The starting design is a 117-residue nanobody that sits against loops and strands of its target, a bacterial PemK-like protein.

Target sequence: MPLTFHPPTGTIVICDFGTGFVPPEMVKVRPVVIVSPRFRNRLGLCTVVPLSSTEPSPLERYHHLLSSGAYPPARSPMWAKCDMLSTVSLARLDRIKVRGEGGKRGYCTFQMPADDLQAIQQCVRVALGLMDN

Starting nanobody sequence: QVQLQESGGGLVQAGGSLRLSCAASGSISNDDLMGWYRQAPGKQRELVAVIMNFTTYYADSVKGRFTISRDNAKNTVYLQMDSLRPEDTAVYYCNAKIPNLPGQEYWGQGTQVTVSS

A model of the two together, with the target as the first chain:
Amino acid sequence: MPLTFHPPTGTIVICDFGTGFVPPEMVKVRPVVIVSPRFRNRLGLCTVVPLSSTEPSPLERYHHLLSSGAYPPARSPMWAKCDMLSTVSLARLDRIKVRGEGGKRGYCTFQMPADDLQAIQQCVRVALGLMDN
Amino acid sequence: QVQLQESGGGLVQAGGSLRLSCAASGSISNDDLMGWYRQAPGKQRELVAVIMNFTTYYADSVKGRFTISRDNAKNTVYLQMDSLRPEDTAVYYCNAKIPNLPGQEYWGQGTQVTVSS
């Protein structure tokens, strides 16, 4: 079920980038972190940064390596690709499917650790040219 | 250009500890991606740990036992290996990737770690 409200900043959810995006944009289903705050009069939209297990090549200052455990489903290093920040409809966002005890299906969100979120926010500023180098 | 030299490998009994060092010949900075990889005979090279800025990532097989760290004043990255097991036996390689410089990936020559039971 797609989200019906803007989650708190730093929430990790799944985003469907499939329809309407073209390479080299993100074009797959990926976890994302919400980087926008809730604005009273901005309805149905979130600004997000995608998370990826693909090591960036070339490595740039707007890439952030996530702490171990920041995205609990991850089985390899995870990267926030802050140059690919996007504003998307809530209709593209959903909770993350996880397996609970006994293999039962569940849905949850995760919260980006505070230090990782702060680093991601700085990487977004770098990606937008808003930081002194 | 950066040259990487590993040291600190050797023979150790299971349950023991070793500290690997990777000395860089050029300056390294917090935003460089530094890492340790290992390759056992007949196996593919695998990620052990990486560090960038103040974040770290560990392979599941070493999490809780190994610690990666860096000392920029000494241009050195460390791998503290505790509670060593025979399956940790491998050649350990240091790796560096420098942001904004495509093709600027550097490997050390490797140091042997052998864990006897």

Residues are numbered sequentially along each chain, not by an antibody scheme. All structures and outcomes here are computed predictions, not measurements.

In the binder's CDR2, M52 rests on target L59, L65 and W79, while T55, T56, Y57 and Y58 form hydrogen bonds around target L65, S68, R75 and S76. CDR3 follows the target loop from E55 to E60, with binder K97 forming a salt bridge to E55. Binder L33 and L47 touch target W79 and P77, respectively. Each trial modifies the running best, initially this design, and is compared with it.

Trial 1. In which direction does Y57W push binding?

Result: Upward, by prediction, and Y57W joins the running best. The CDR2 tyrosine lies against target S68, S76 and P77 and hydrogen-bonds to the backbone of R75 and S76. Tryptophan keeps only the packing on S76 and P77, so a broad ring over this proline-containing loop may be worth more than those bonds.

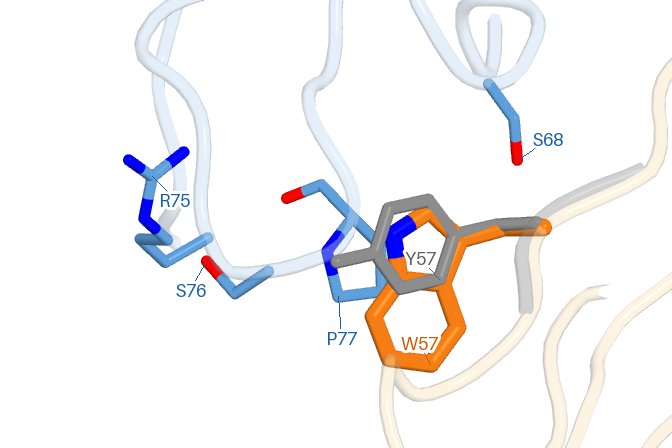
Y57W beside target S68, R75, S76 and P77, with the old side chain gray, the new one orange and target residues blue. Throughout, dashed lines are the polar contacts of just the one model drawn; only those that persist from model to model count as bonds in the text.

Trial 2. Does F54L raise binding?

Result: It doesn't; it lowers predicted binding, and F54 stays. In the running best, this CDR2 phenylalanine contacts target H64 and the helix residues D115 and A119. Leucine makes no lasting contact. It is also hydrophobic, but probably lacks the reach and flat face needed to span strand and helix.

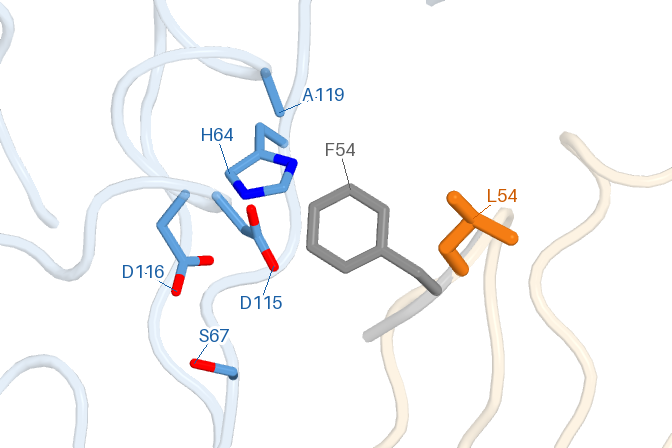
F54L near target H64, S67, D115, D116 and A119.

Trial 3. Does M52L/T55I strengthen binding to the target?

Result: No, predicted binding gets much weaker, and neither replacement is kept. Binder M52 contacts target L59, H64, L65 and W79, while binder T55 lies along target L65, L66 and S67 and hydrogen-bonds to the L65 backbone. The altered binder cannot be placed reliably, so there are no new contacts to interpret, and this trial alone cannot divide the blame.

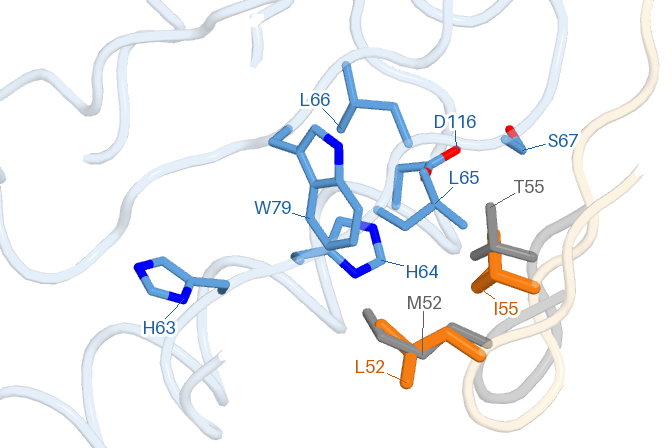
M52L/T55I amid target H64, L65, L66, S67 and W79.

Trial 4. Could T55Y/T56Q cost the binder some of its grip?

Result: Yes, the modelled grip loosens greatly, and both threonines stay. Binder T55 and T56 hydrogen-bond to target L65 and S68, respectively, but with the replacements no dependable binding arrangement emerges. Since T56 bonds through its backbone, which glutamine shares, the bulky tyrosine is the likelier culprit, though it is not tested alone.

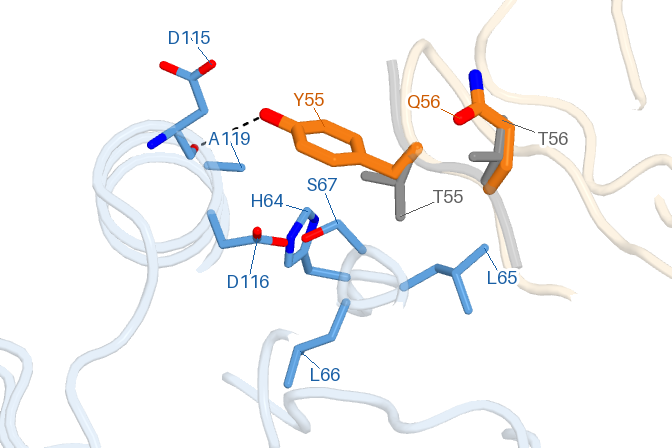
T55Y/T56Q with target H64 through S67, D115, D116 and A119.

Trial 5. Would you expect D31E to destabilise the complex?

Result: No, predicted stability stays about the same, and D31 is retained. This CDR1 aspartate forms a salt bridge with target R61, whereas the longer glutamate only grazes it. Losing the bridge at no clear cost suggests that it contributes little.

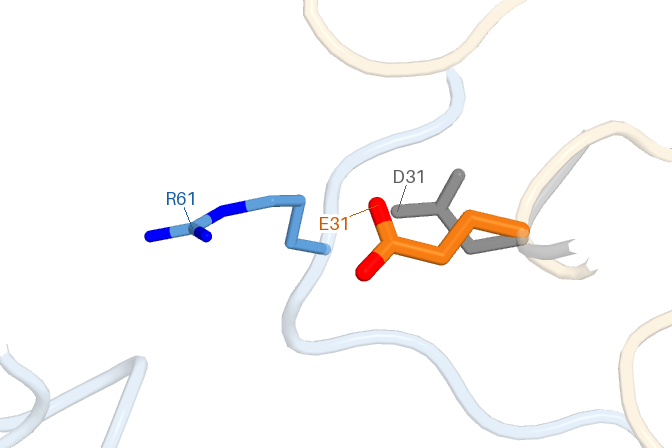
D31E next to target R61.

Trial 6. In your opinion, does D31I push affinity up or down?

Result: Down, as computed, so the running best is unchanged. Isoleucine trades the salt bridge for packing against target R61. A branched, nonpolar side chain may be a poor neighbour for that charged residue, but the contacts do not settle why it fares worse than glutamate.

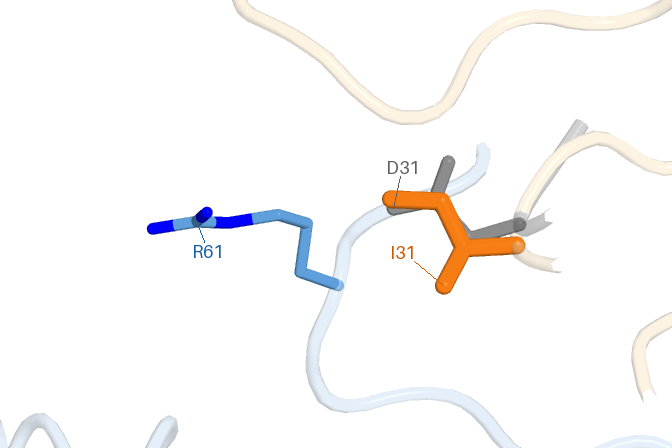
D31I next to target R61.

Trial 7. Which way does T55I alone move binding?

Result: Sharply downward in the prediction, and it is dropped. Threonine's fit along target L65 to S67 gives way to a complex with no trustworthy arrangement, even with binder M52 intact. Isoleucine puts a larger hydrocarbon group where the hydroxyl was, which probably removes the bond to the target L65 backbone and crowds the site.

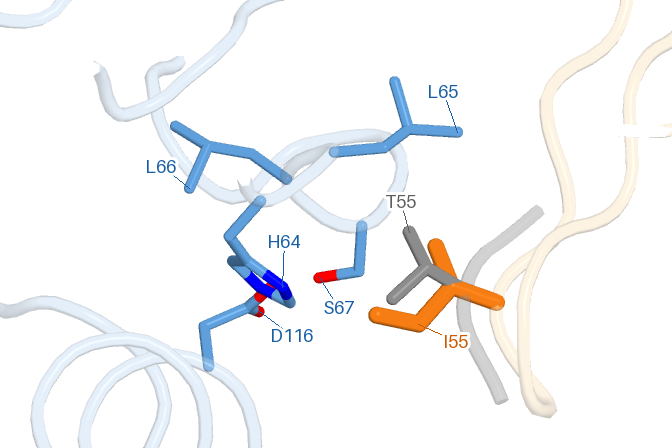
T55I alongside target H64 through S67 and D116.

Trial 8. Would you say T55S raises binding?

Result: It does, by prediction, and T55S is carried forward. Serine keeps the hydroxyl, the backbone hydrogen bond and the packing at target L65. Contact with target L66 and S67 falls away, as does a hydrogen bond from binder T56 to target S68. The gain despite these losses suggests a tight spot that welcomes a hydroxyl but has little room for threonine's methyl group.

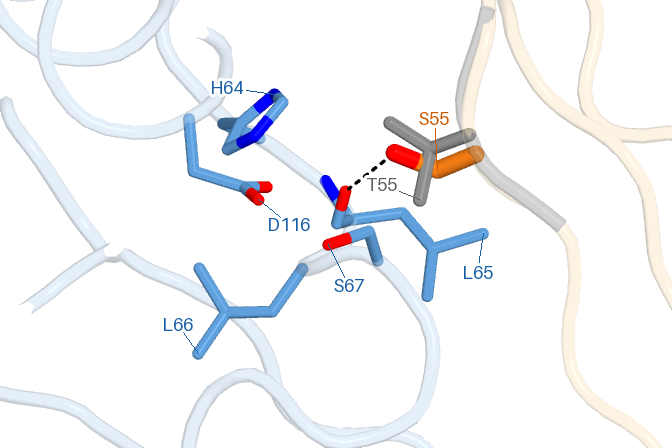
T55S alongside target H64 through S67 and D116.

Trial 9. Does F54L/P102A make the binder hold more strongly?

Result: No, computed binding gets weaker, and the pair is set aside. Leucine gives up the ring's contacts with target H64, D115, D116 and A119. In CDR3, alanine only brushes target P58, where proline sat against it. F54L is already unfavourable alone, so the effect of P102A remains unclear.

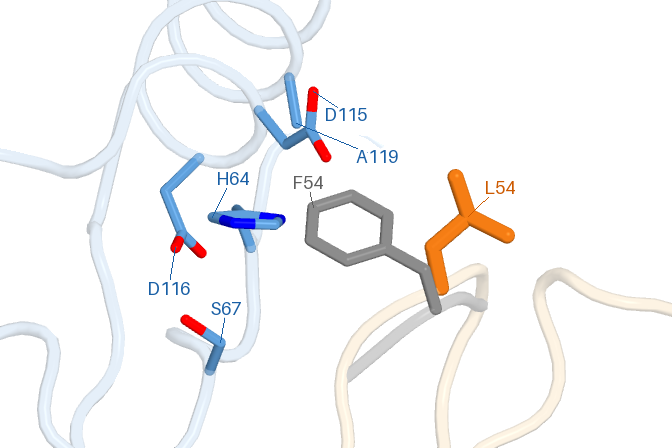
F54L facing target H64, S67, D115, D116 and A119.

Trial 10. Could D31I/F54G loosen the binder's grip?

Result: Yes, the predicted grip loosens, and neither replacement is adopted. Glycine has no side chain to cover target H64 and the neighbouring helix. Isoleucine leans on target R61, which aspartate only skims in this running best. Elsewhere, binder V50, W57 and Y58 gain contacts, while binder S55 loses its packing on target L65. Given the earlier trials, either replacement could contribute.

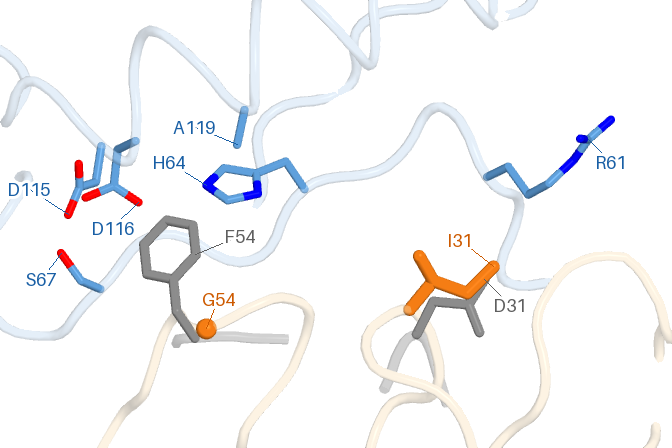
D31I/F54G with target R61, H64, D115, D116 and A119.

Trial 11. Would you expect M52R/E105K to make the complex less stable?

Result: No, the complex is predicted to be stabilised, and both replacements enter the running best. Arginine preserves methionine's packing on target L59, L65 and W79 and adds hydrogen bonds to the backbone of E60 and H63. Its long stem and hydrogen-donating tip seem suited to a hydrophobic patch bordered by carbonyls. Binder K105 just reaches target S57, where glutamate had no steady contact, and binder N100 stops packing on target R61. The contacts point toward arginine, but neither replacement is isolated.

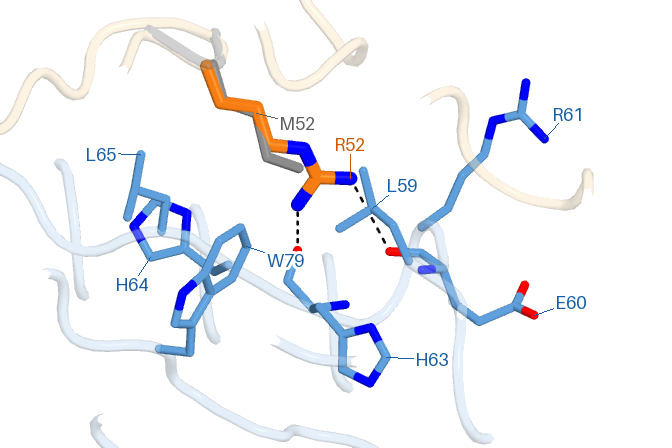
M52R among target L59, E60, H63, L65 and W79.

Trial 12. What is your view: does P99M move affinity up or down?

Result: Neither direction, it seems from the prediction, so P99 stays. This CDR3 proline rests on target L59 and E60, and methionine extends the contact to R61. Meanwhile, binder S55 loses a hydrogen bond that it makes to the target S67 backbone in the running best. Gain and loss may cancel.

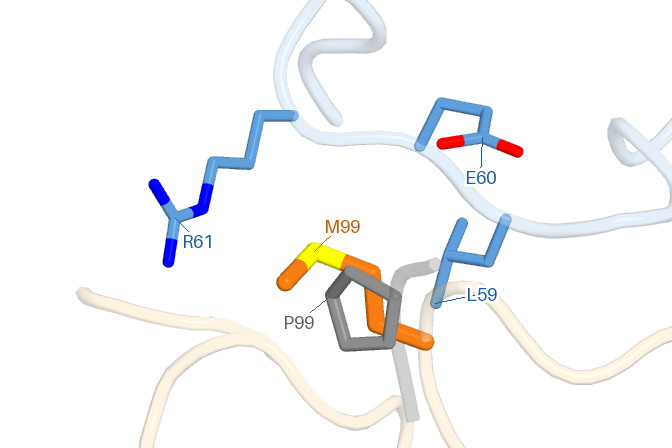
P99M against target L59, E60 and R61.

Trial 13. In which direction does D31A push binding?

Result: Nowhere; predicted binding roughly stays put, and D31 remains. Aspartate forms its salt bridge with target R61 in this running best, while alanine merely brushes target L59. As with glutamate, the bridge looks dispensable, so the isoleucine penalty probably reflects something other than lost charge.

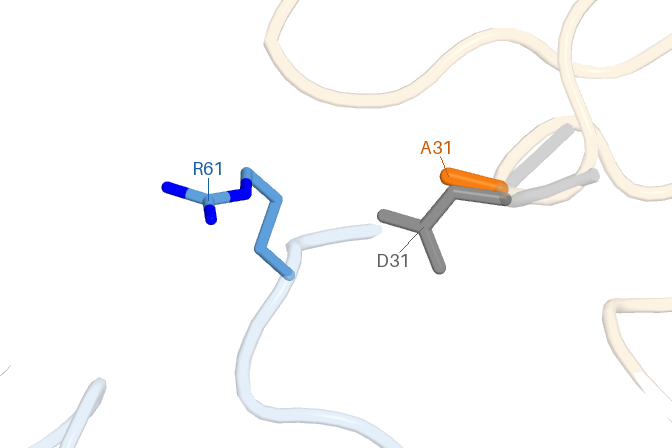
D31A next to target R61.

Trial 14. Does I51V/S55E raise binding?

Result: It doesn't; it lowers predicted binding greatly, and both are discarded. Valine loses isoleucine's faint touch on target L65. Glutamate lies against target H64, L65 and S67, but forfeits serine's backbone hydrogen bonds and brings a negative charge close to target D116. Binder F54 also loses contact with target H64, D115 and D116, although binder D31 gains packing on target R61. Repulsion and crowding at position 55 are plausible causes, without excluding a part for I51V.

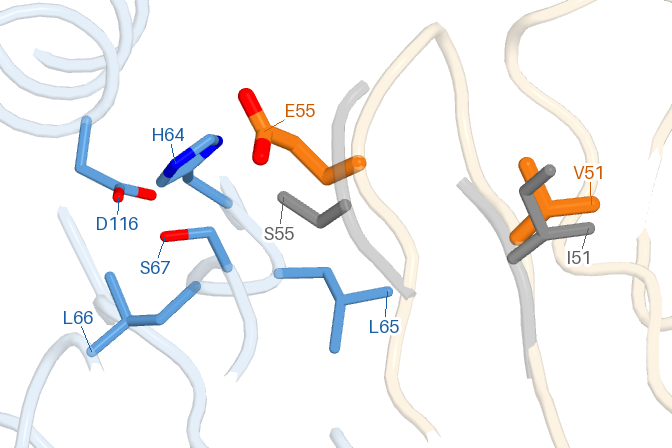
I51V/S55E near target H64 through S67 and D116.

Trial 15. Does R52Y/G103D strengthen binding?

Result: No, modelled binding gets weaker, and the running best stands. Tyrosine still covers target L59, L65 and W79 but lacks arginine's bonds to the E60 and H63 backbone. Aspartate packs against and hydrogen-bonds to target S57, where glycine had no stable contact, and other contacts shift in both directions. The lost arginine bonds may outweigh the gains, though the paired replacements leave this uncertain.

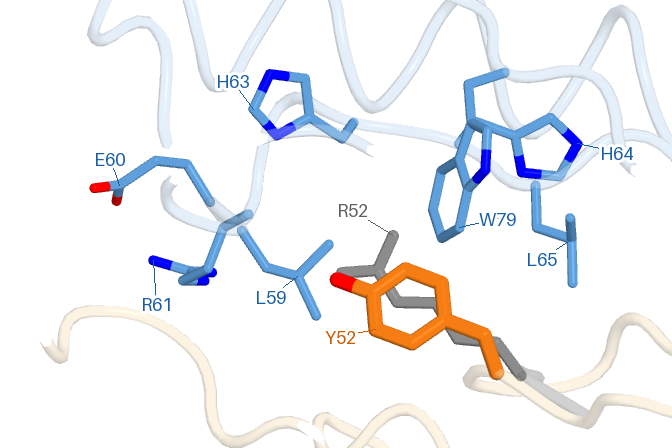
R52Y among target L59, E60, H63, L65 and W79.

Trial 16. Could F54Q cost the binder some of its hold?

Result: Yes, the computed hold loosens, and F54 is kept. Phenylalanine touches target H64, S67, D115, D116 and A119, whereas glutamine settles on none of them. Binder S55 also loses its bond to the target S67 backbone. A polar side chain thus falls short as leucine does, suggesting that the aromatic ring matters.

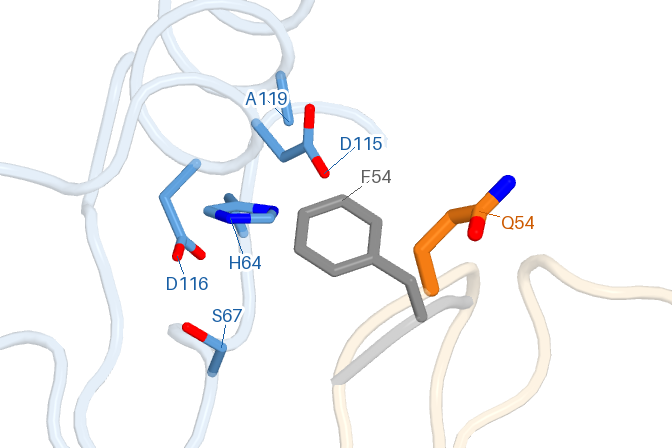
F54Q facing target H64, S67, D115, D116 and A119.

Trial 17. Would you expect N53R/P99L to destabilise the complex?

Result: No, predicted stability rises, and both replacements are kept. Asparagine has no consistent target contact, but arginine reaches the backbone of target R61 and H63 and hydrogen-bonds there. Leucine retains proline's contacts with target L59 and E60 and adds R61. Binder N100 gains a hydrogen bond to target E60, while binder S55 loses its bond to target S67. Similar packing by P99M brought no gain, which hints that the arginine matters, but neither replacement is tested separately.

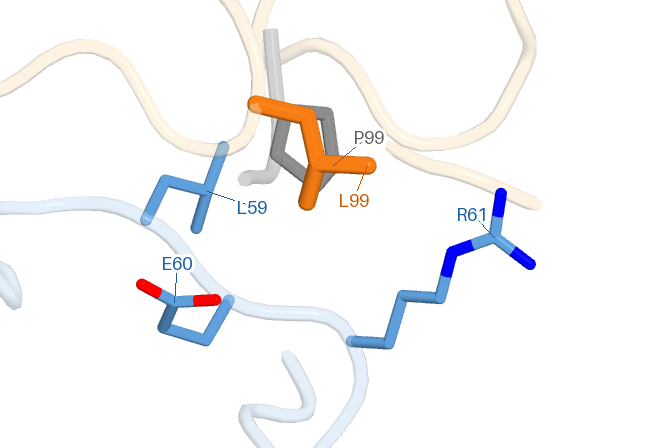
P99L against target L59, E60 and R61.

The overall best design carries M52R/N53R/T55S/W57 in CDR2, the last arising from Y57W, and P99L/E105K in CDR3. It is predicted to bind far better than the starting design, and its interface is modelled with confidence.

Final sequence: QVQLQESGGGLVQAGGSLRLSCAASGSISNDDLMGWYRQAPGKQRELVAVIRRFSTWYADSVKGRFTISRDNAKNTVYLQMDSLRPEDTAVYYCNAKILNLPGQKYWGQGTQVTVSS

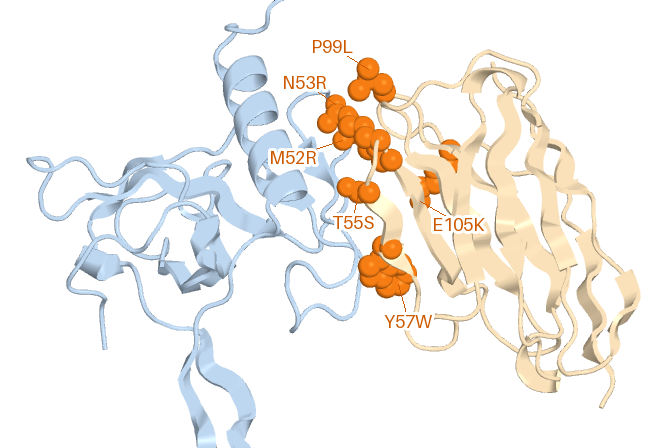
The whole final complex, with the target pale blue, the binder pale orange and side chains that differ from the start as orange spheres.

Against this target, the predictions favor an interface carried by CDR2 that combines hydrophobic packing with hydrogen bonds to the target backbone. They favor phenylalanine at binder position 54, spanning target H64 and the nearby helix; a small hydroxyl side chain at 55, preferably serine, bonded to target L65; and tryptophan at 57, over target S76 and P77. Arginines at binder positions 52 and 53 reach the backbone of target E60, R61 and H63, although each improved the design only as part of a pair. CDR3 supplies support, with binder K97 paired to target E55, and binder L99, N100 and P102 lining target P58 to R61.

The predictions argue against removing the ring at binder position 54 and, most strongly, against larger nonpolar or acidic side chains at 55, where only isoleucine was tested alone. Binder position 31 tolerates aspartate, glutamate or alanine, but isoleucine is best avoided there too.